# Mutations in a nanobody designed against a Saliphagus PadR family regulator

The target was a PadR family transcriptional regulator from Saliphagus.

Target sequence: MADLTGFQRDLLFVLSGMGTPSGSELMSEVEQSQDRPVLHGRLYSNLDELVEAGYIEKGELDGRTNYYALTDEGYEKLRARHEWEQEHLEARPAADAE

Starting nanobody, numbered sequentially along the chain: QVQLQESGGGLVQAGGSLRLSCAASGNISSITRMGWYRQAPGKERELVASINSNGGTDYADSVKGRFTISRDNAKNTVYLQMNSLKPEDTAVYYCAALALIRNSSRPRGFSIKGYWGQGTQVTVSS

Predicted complex (target, then binder):
């Protein structure tokens, strides 16, 4: 997987501030930040893709609830994206105040 | 390795309160989440409350408004304040922790490892 979807990138950003959230905690936080519901199947299929890509790690306590953590590679991916976004926003022409 | 030691369980009348404590020792800097699970006779173990390293909390619906989880980082201890106890809260309560362990078998990754305490009995009589 070479590129992340916008949804996958959103998941990584939300996860980066949460330590080791469960999937349900991630869903709630994403829904709150986007002010819209997130489908269960969409969430978990995208989390599995991010695990396979090595951007997050999955673990469990009780065989029922999975917990997720951002890997160093996942964090570096987010930092690179953030720098790229900053470069483009900073290049925006300023409106003429005169 | 992380070791967890619960305390504070016991017998209490319905409507009463108890405060559970869980002290963590060992490689505690790796812990990212601590919490409480419970298991009543004949039932599956269920999450009661958890707190992550950022202070975010999660509660089972059945305990919201009655139970409060908190963390004292200086003492590496998590507390569960249980108020307005009901007979259905009777269970063995287990402290649990999640830790991020750098795994030499995964050069750029972590393992998420779970740890459990031995459990403490809470019995709520009517």
């Amino acid at each position: 997987m070479a590129d992340l979807t916008g949804f996958q990138r959103d998941l990584l950003f939300v996860l980066s501030g949460m330590g080791t959230p469960s999937g349900s905690e991630l869903m709630s936080e994403v829904e709150q930040s986007q002010d819209r519901p997130v489908l269960h199947g969409r969430l978990y299929s995208n989390l599995d893709e991010l695990v396979e890509a090595g951007y997050i790690e999955k673990g469990e306590l009780d065989g029922r609830t999975n917990y997720y953590a951002l890997t160093d590679e996942g964090y570096e991916k987010l930092r690179a994206r953030h720098e790229w976004e900053q470069e483009h926003l900073e290049a925006r022409p300023a409106a003429d105040a005169e | 390795q992380v070791q967890l030691q619960e305390s504070g369980g016991g017998l209490v009348q319905a409507g009463g309160s108890l405060r559970l404590s869980c002290a963590a020792s060992g490689n505690i800097s790796s812990i990212t989440r601590m919490g409480w699970y419970r298991q009543a006779p004949g039932k599956e173990r269920e999450l009661v409350a958890s707190i992550n390293s950022n202070g975010g909390t999660d509660y089972a619906d059945s305990v919201k408004g009655r139970f409060t989880i908190s963390r004292d980082n200086a003492k590496n201890t998590v507390y569960l304040q249980m108020n307005s106890l009901k007979p259905e809260d009777t269970a063995v309560y287990y402290c649990a922790a999640l830790a991020l362990i750098r795994n030499s078998s995964r050069p750029r990754g972590f393992s998420i490892k779970g740890y459990w305490g031995q459990g403490t009995q809470v019995t709520v009589s009517s």

All structures and binding effects described here were predicted by computation, and none was measured in a laboratory.

1. L98->I + I112->V changed two hydrophobic residues in the binder's CDR3. L98 had rested against target L61 and Y67, and I112 against the target's strand residues K58, G59, Y68 and A69. Predicted binding was about the same, and the starting design was retained. I98 added target T20 to its contacts, while V112 gave up Y68 and A69 but reached E57. The gains and losses may have balanced.

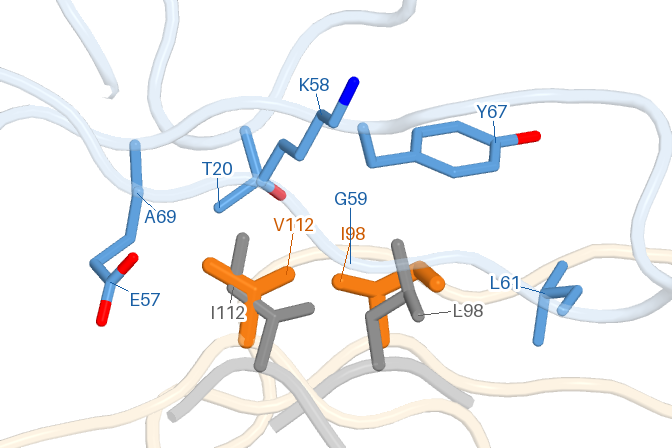
L98->I and I112->V near target T20, G59, L61 and Y67, with old side chains in gray, new ones in orange and target residues in blue. In every panel, a dashed line is a polar contact in that particular model; the text follows the consensus of the predictions, so the two can differ.

2. S53->L + L100->K altered a CDR2 serine with no lasting target contact and a CDR3 leucine lying against target T20. The design was predicted to bind about as tightly as the start and was set aside. L53 found no partner either. K100 left T20 for target A69 and hydrogen-bonded to the L70 backbone, apparently an even trade.

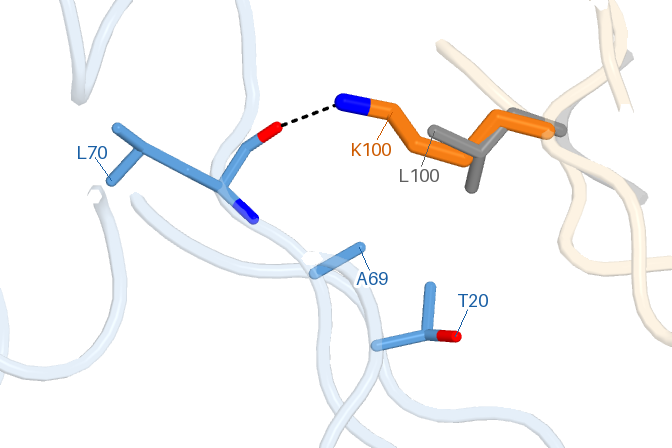
L100->K with target T20, A69 and L70.

3. R108->A shortened a CDR3 arginine that had only grazed target T71, D72 and E73. This was a better predicted binder and became the best design so far. A108 sat against target E57 and T71, and binder F110 also reached E57. Removing a long side chain that formed no steady salt bridge probably let the loop settle closer to the target strand.

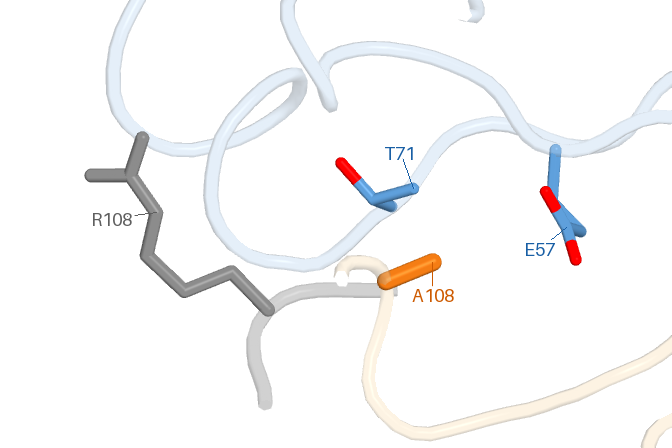
R108->A with target E57 and T71, the old binder overlaid on the new pose.

4. N54->D + A108->L added a negative charge in CDR2, where N54 had brushed target G17, and enlarged the alanine beside target E57 and T71. The pair was predicted to bind more weakly and was dropped. D54 made only faint contacts, and L108 lost both of alanine's partners, ending up loosely near target D72 and E73. That fitted a preference for a small residue at 108, although the aspartate may have contributed.

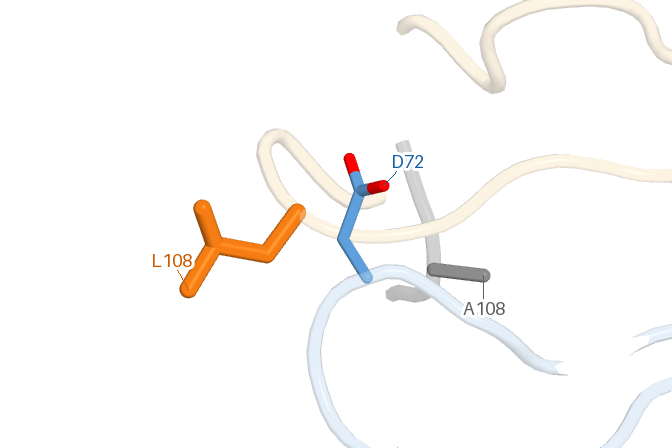
A108->L with target D72, the old binder overlaid on the new pose.

5. R33->T + I112->V changed two well-connected residues. R33, in CDR1, had formed a salt bridge with target E25, hydrogen-bonded to the T20 backbone and leaned on Y67. I112 by now touched target T20, E57, K58, G59, Y68 and A69. A far poorer predicted binder resulted, and it was discarded. The complex could not be modelled reliably. Since V112 had been tolerated in design 1, losing the arginine was the likelier cause.

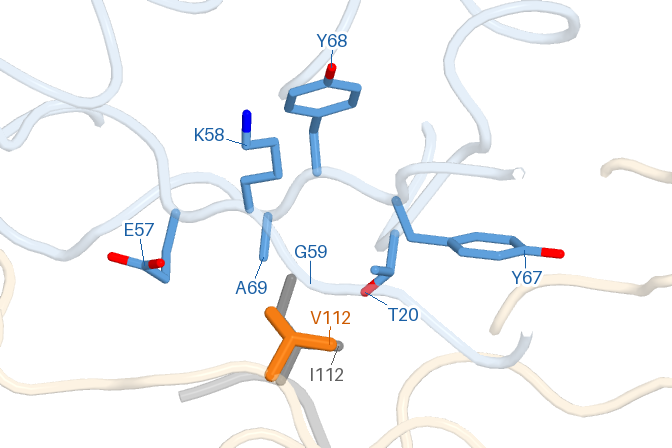
I112->V with target T20, E57, K58, G59, Y68 and A69.

6. L98->K put a charged side chain where leucine had nestled against target L61 and Y67. The design was predicted to bind much more weakly and was not kept. No trustworthy binding arrangement emerged. Isoleucine had been accepted here, so the likely problem was burying a charge against a hydrophobic patch.

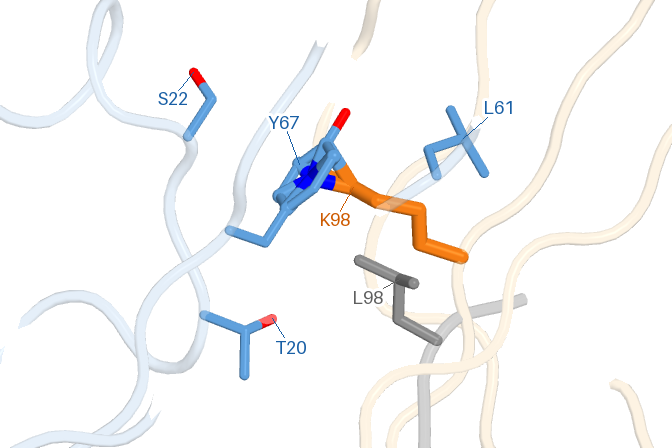
L98->K with target T20, S22, L61 and Y67.

7. T32->Y replaced a CDR1 threonine that had hydrogen-bonded to target T20. The result was a poorer predicted binder, leaving design 3 in place. Y32 still touched T20, but the hydrogen bond was gone. Tyrosine probably held its hydroxyl too far from the backbone to serve the same partner.

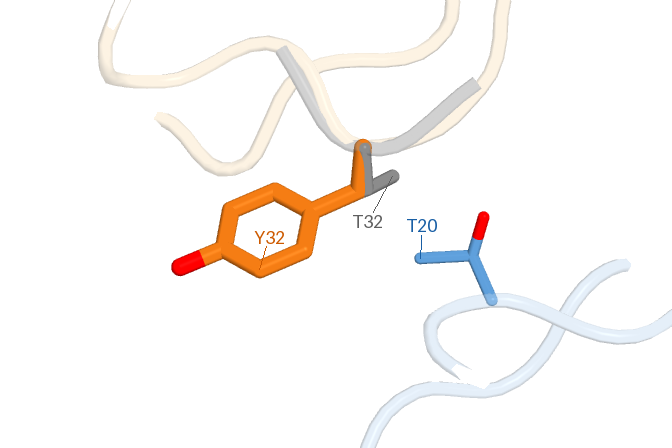
T32->Y with target T20.

8. L100->F + I112->V enlarged a leucine that had only skimmed target A69 and trimmed the isoleucine spanning the target strands. This design was predicted to bind more weakly and was dropped. F100 made firmer contact with A69, but V112 held only target G59, and binder A108 lost target E57. Thinner coverage of the strands may explain the decline, though the two mutations were not separated.

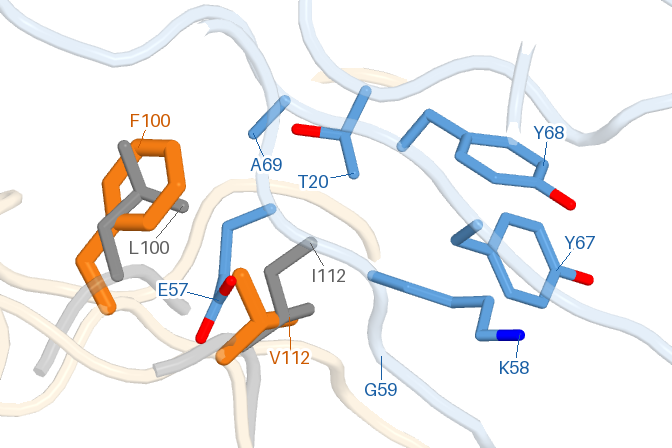
L100->F and I112->V with target T20, E57, G59, Y68 and A69.

9. R33->L + I112->T removed the charge that had paired with target E25 and put a smaller, polar residue at the strand contact. The design was a much poorer predicted binder and was abandoned. Its position on the target was too uncertain to assign contacts. As in design 5, both 33 and 112 had changed, so the lost salt bridge was a plausible cause but not an isolated one.

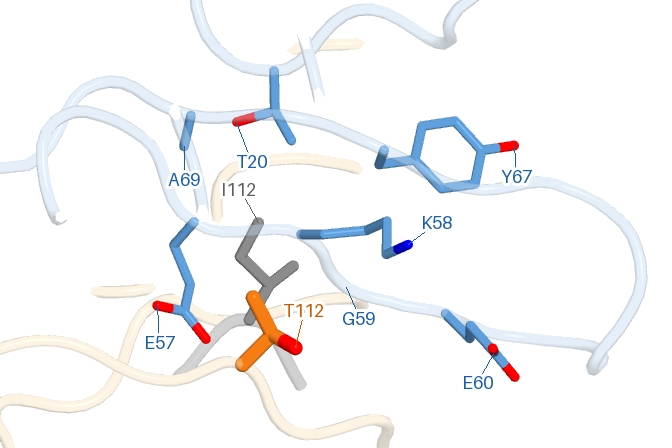
I112->T with target T20, E57, K58, G59 and A69.

10. N54->R + D58->N changed two CDR2 residues. N54 had lain at the edge of contact with target G17, and D58 had placed its negative charge close to target E25. The pair was predicted to bind more tightly and became the best design so far. N58 lay against E25 and hydrogen-bonded to it, R54 only brushed target S16 and G17, and binder N52 gained contact with target M18. Turning repulsion into a hydrogen bond was the likeliest benefit, but neither mutation was tested alone.

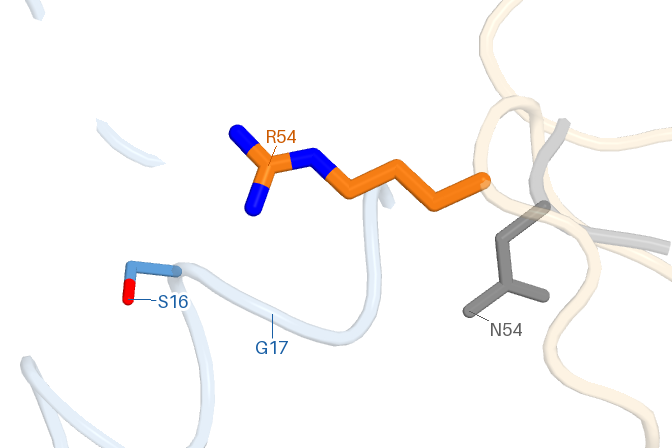
N54->R with target S16 and G17.

11. N52->F + I112->W introduced two aromatic side chains. N52, in CDR2, had touched target M18 and hydrogen-bonded to its backbone, while I112 had covered T20 and the target strands. The design was predicted to bind more weakly and was not carried forward. F52 shifted to target T20, P21 and E25 without a hydrogen bond. W112 traded target E57 for Y67, and binder F110 lost target T71. The added bulk may have displaced useful neighboring contacts.

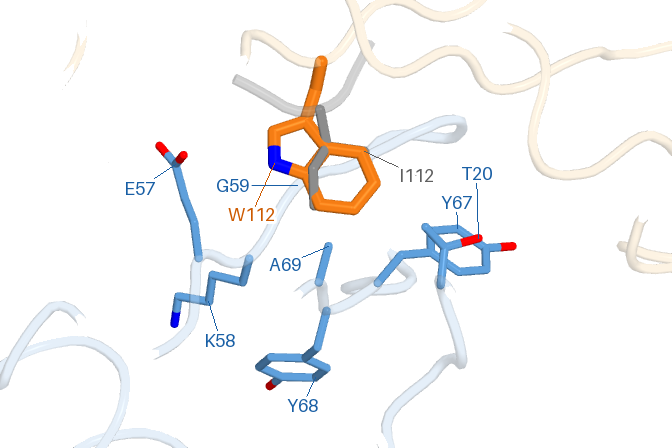
I112->W with target T20, E57, G59, Y67 and A69.

12. G56->P stiffened CDR2 at a glycine that had no consistent target contact. Predicted binding hardly changed, so design 10 remained the best design so far. P56 came only loosely against target M18 and E29, seemingly too little to matter.

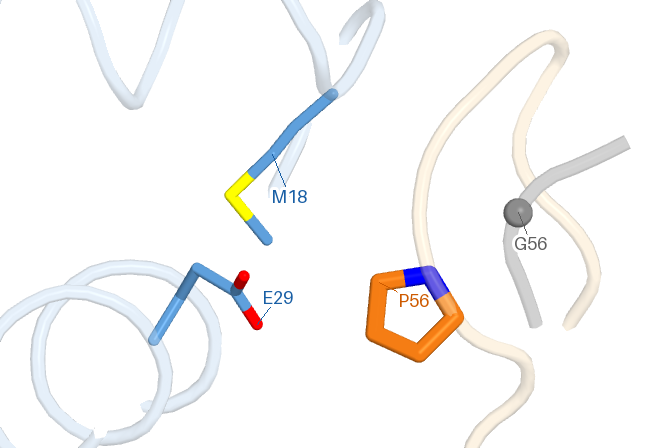
G56->P with target M18 and E29.

13. R33->K kept the positive charge of a residue that had paired with target E25 and rested on T20 and Y67. Lysine gave a poorer predicted binder and was dropped. K33 preserved the salt bridge and hydrogen-bonded to the T20 backbone, but no longer lay against Y67. Binder N52, L98 and I112 also lost contacts. Charge alone seemed insufficient, and arginine's broad, flat guanidinium group probably fitted this site better.

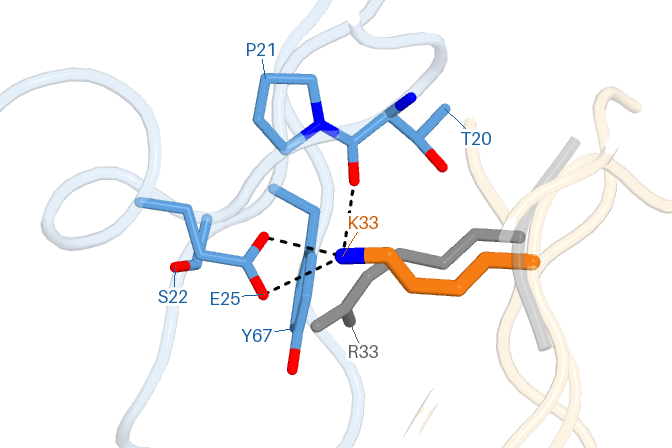
R33->K with target T20, E25 and Y67.

14. S111->G removed the side chain of a CDR3 serine that had made only slight contact with target E57. The design was predicted to bind far more weakly and was discarded. G111 remained near E57, but binder A108 and F110 both lost that residue, and F110 also lost target A69. Serine probably helped shape the loop, which glycine's flexibility could have unsettled.

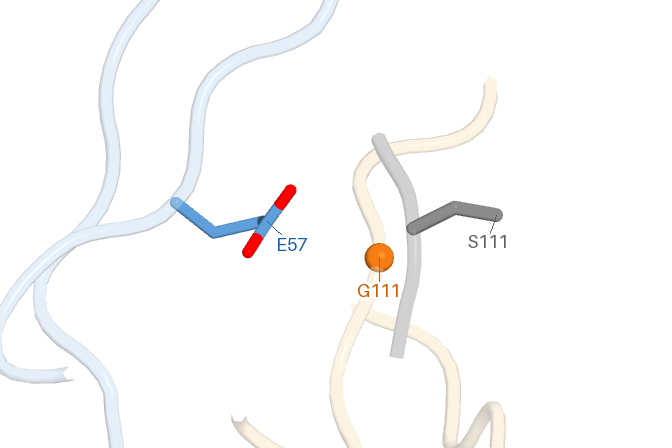
S111->G with target E57.

15. S50->Y + F110->G enlarged a CDR2 serine just within reach of target E25 and removed the CDR3 ring that had covered target E57, A69 and T71. This made a far poorer predicted binder, which was not kept. Y50 hydrogen-bonded to E25, but G110 made only glancing contacts. Hydrogen bonds from binder Y37 to target Y67 and from binder N52 to target M18 also disappeared. The missing ring was a likely cause, though tyrosine may have crowded its neighbors.

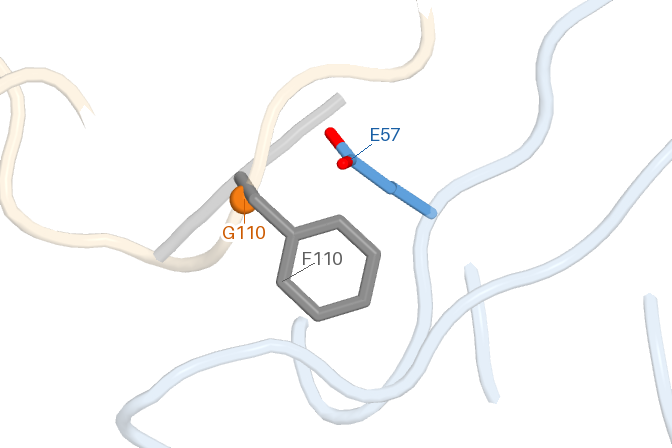
F110->G with target E57, the old binder overlaid on the new pose.

16. S53->D + G56->P changed two CDR2 residues, neither of which had held a steady target contact. Together they were predicted to bind more tightly, giving a new best design so far. P56 settled against target E29, and binder G55 formed a backbone-to-backbone hydrogen bond with target G17. Binder N52 moved its hydrogen bond from the target's M18 backbone to that of T20. D53 itself only skimmed target G19. Because proline alone had been neutral, the gain appeared to need the aspartate, perhaps through an effect on loop shape.

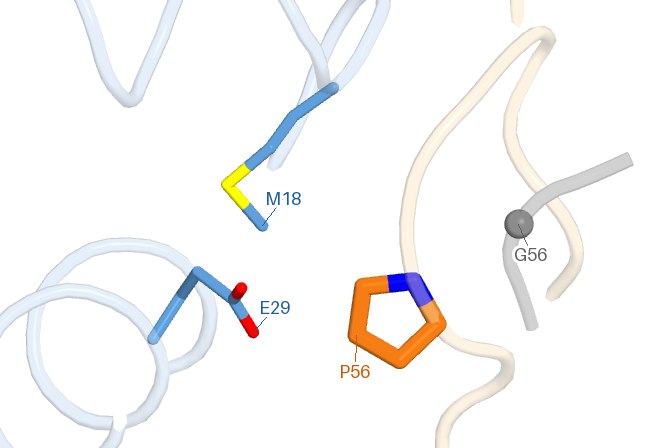
G56->P with target M18 and E29.

17. T32->S + K113->Q trimmed the threonine hydrogen-bonded to target T20 and neutralized a CDR3 lysine with no regular partner on the target. The design was an about equally good predicted binder, and design 16 was retained. S32 kept the hydrogen bond, and Q113 stayed clear of the target. Given the tyrosine result, a short side chain with a hydroxyl seemed to be what position 32 needed.

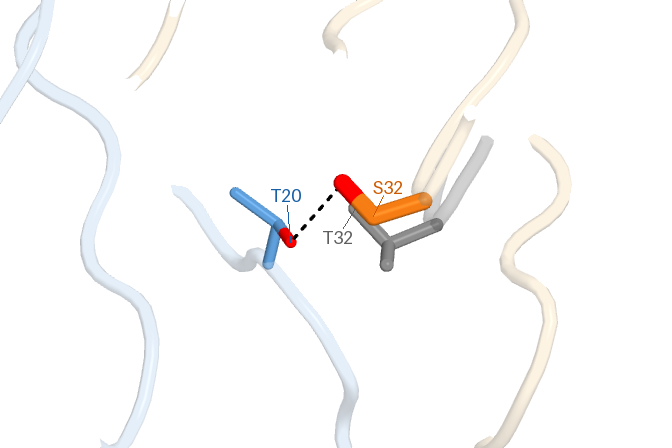
T32->S with target T20.

18. I28->V + K113->Q changed residues in CDR1 and CDR3 that had both lacked stable contact with the target. Predicted binding stayed essentially level, and the pair was not adopted. Neither replacement engaged the target, which probably explained the lack of effect.

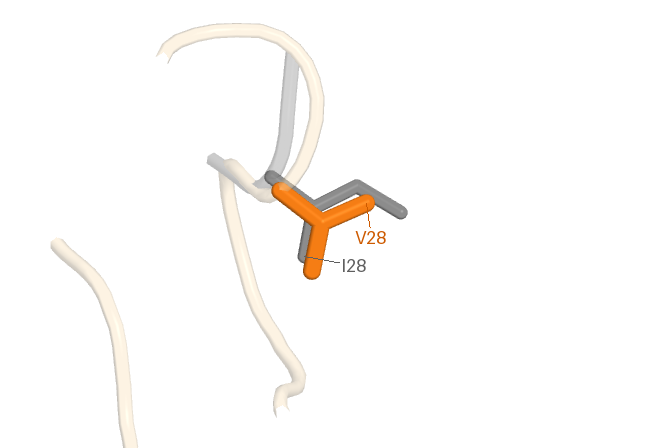
I28->V, with no target residue close enough to be drawn.

Design 16 was the best overall and was predicted to bind far more tightly than the starting nanobody, with a confidently modelled interface. It carried S53->D + N54->R + G56->P + D58->N + R108->A.

Final sequence: QVQLQESGGGLVQAGGSLRLSCAASGNISSITRMGWYRQAPGKERELVASINDRGPTNYADSVKGRFTISRDNAKNTVYLQMNSLKPEDTAVYYCAALALIRNSSRPAGFSIKGYWGQGTQVTVSS

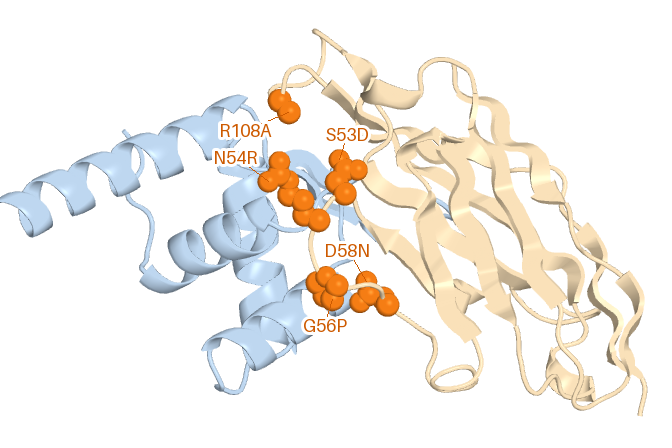
The whole final complex, with the target in pale blue, the binder in pale orange and side chains that differ from the start as orange spheres.

Around target E25, the predictions favored arginine at binder position 33 and a neutral polar residue at 58, with a small hydroxyl side chain at 32 for target T20. In CDR2 they favored N52 together with the D53, R54 and P56 combination, in a loop lying along target G17, M18, T20 and E29. In CDR3 they favored an aliphatic residue at 98 against target L61 and Y67, and A108, F110 and I112 over the strands around target E57 and A69, supported by S111. The binder's framework residues Y37, E44, R45 and W116 met target L61, R64 and Y67, and binder R106 paired with target E57, but none of these was varied.

The predictions argued against replacing binder R33, even with lysine, and against a charge at 98, tyrosine at 32 or glycine at 111. With less certainty, because the mutations came in pairs, they also disfavored an acid at 58, bulk at 52, 108 or 112, and loss of the ring at 110.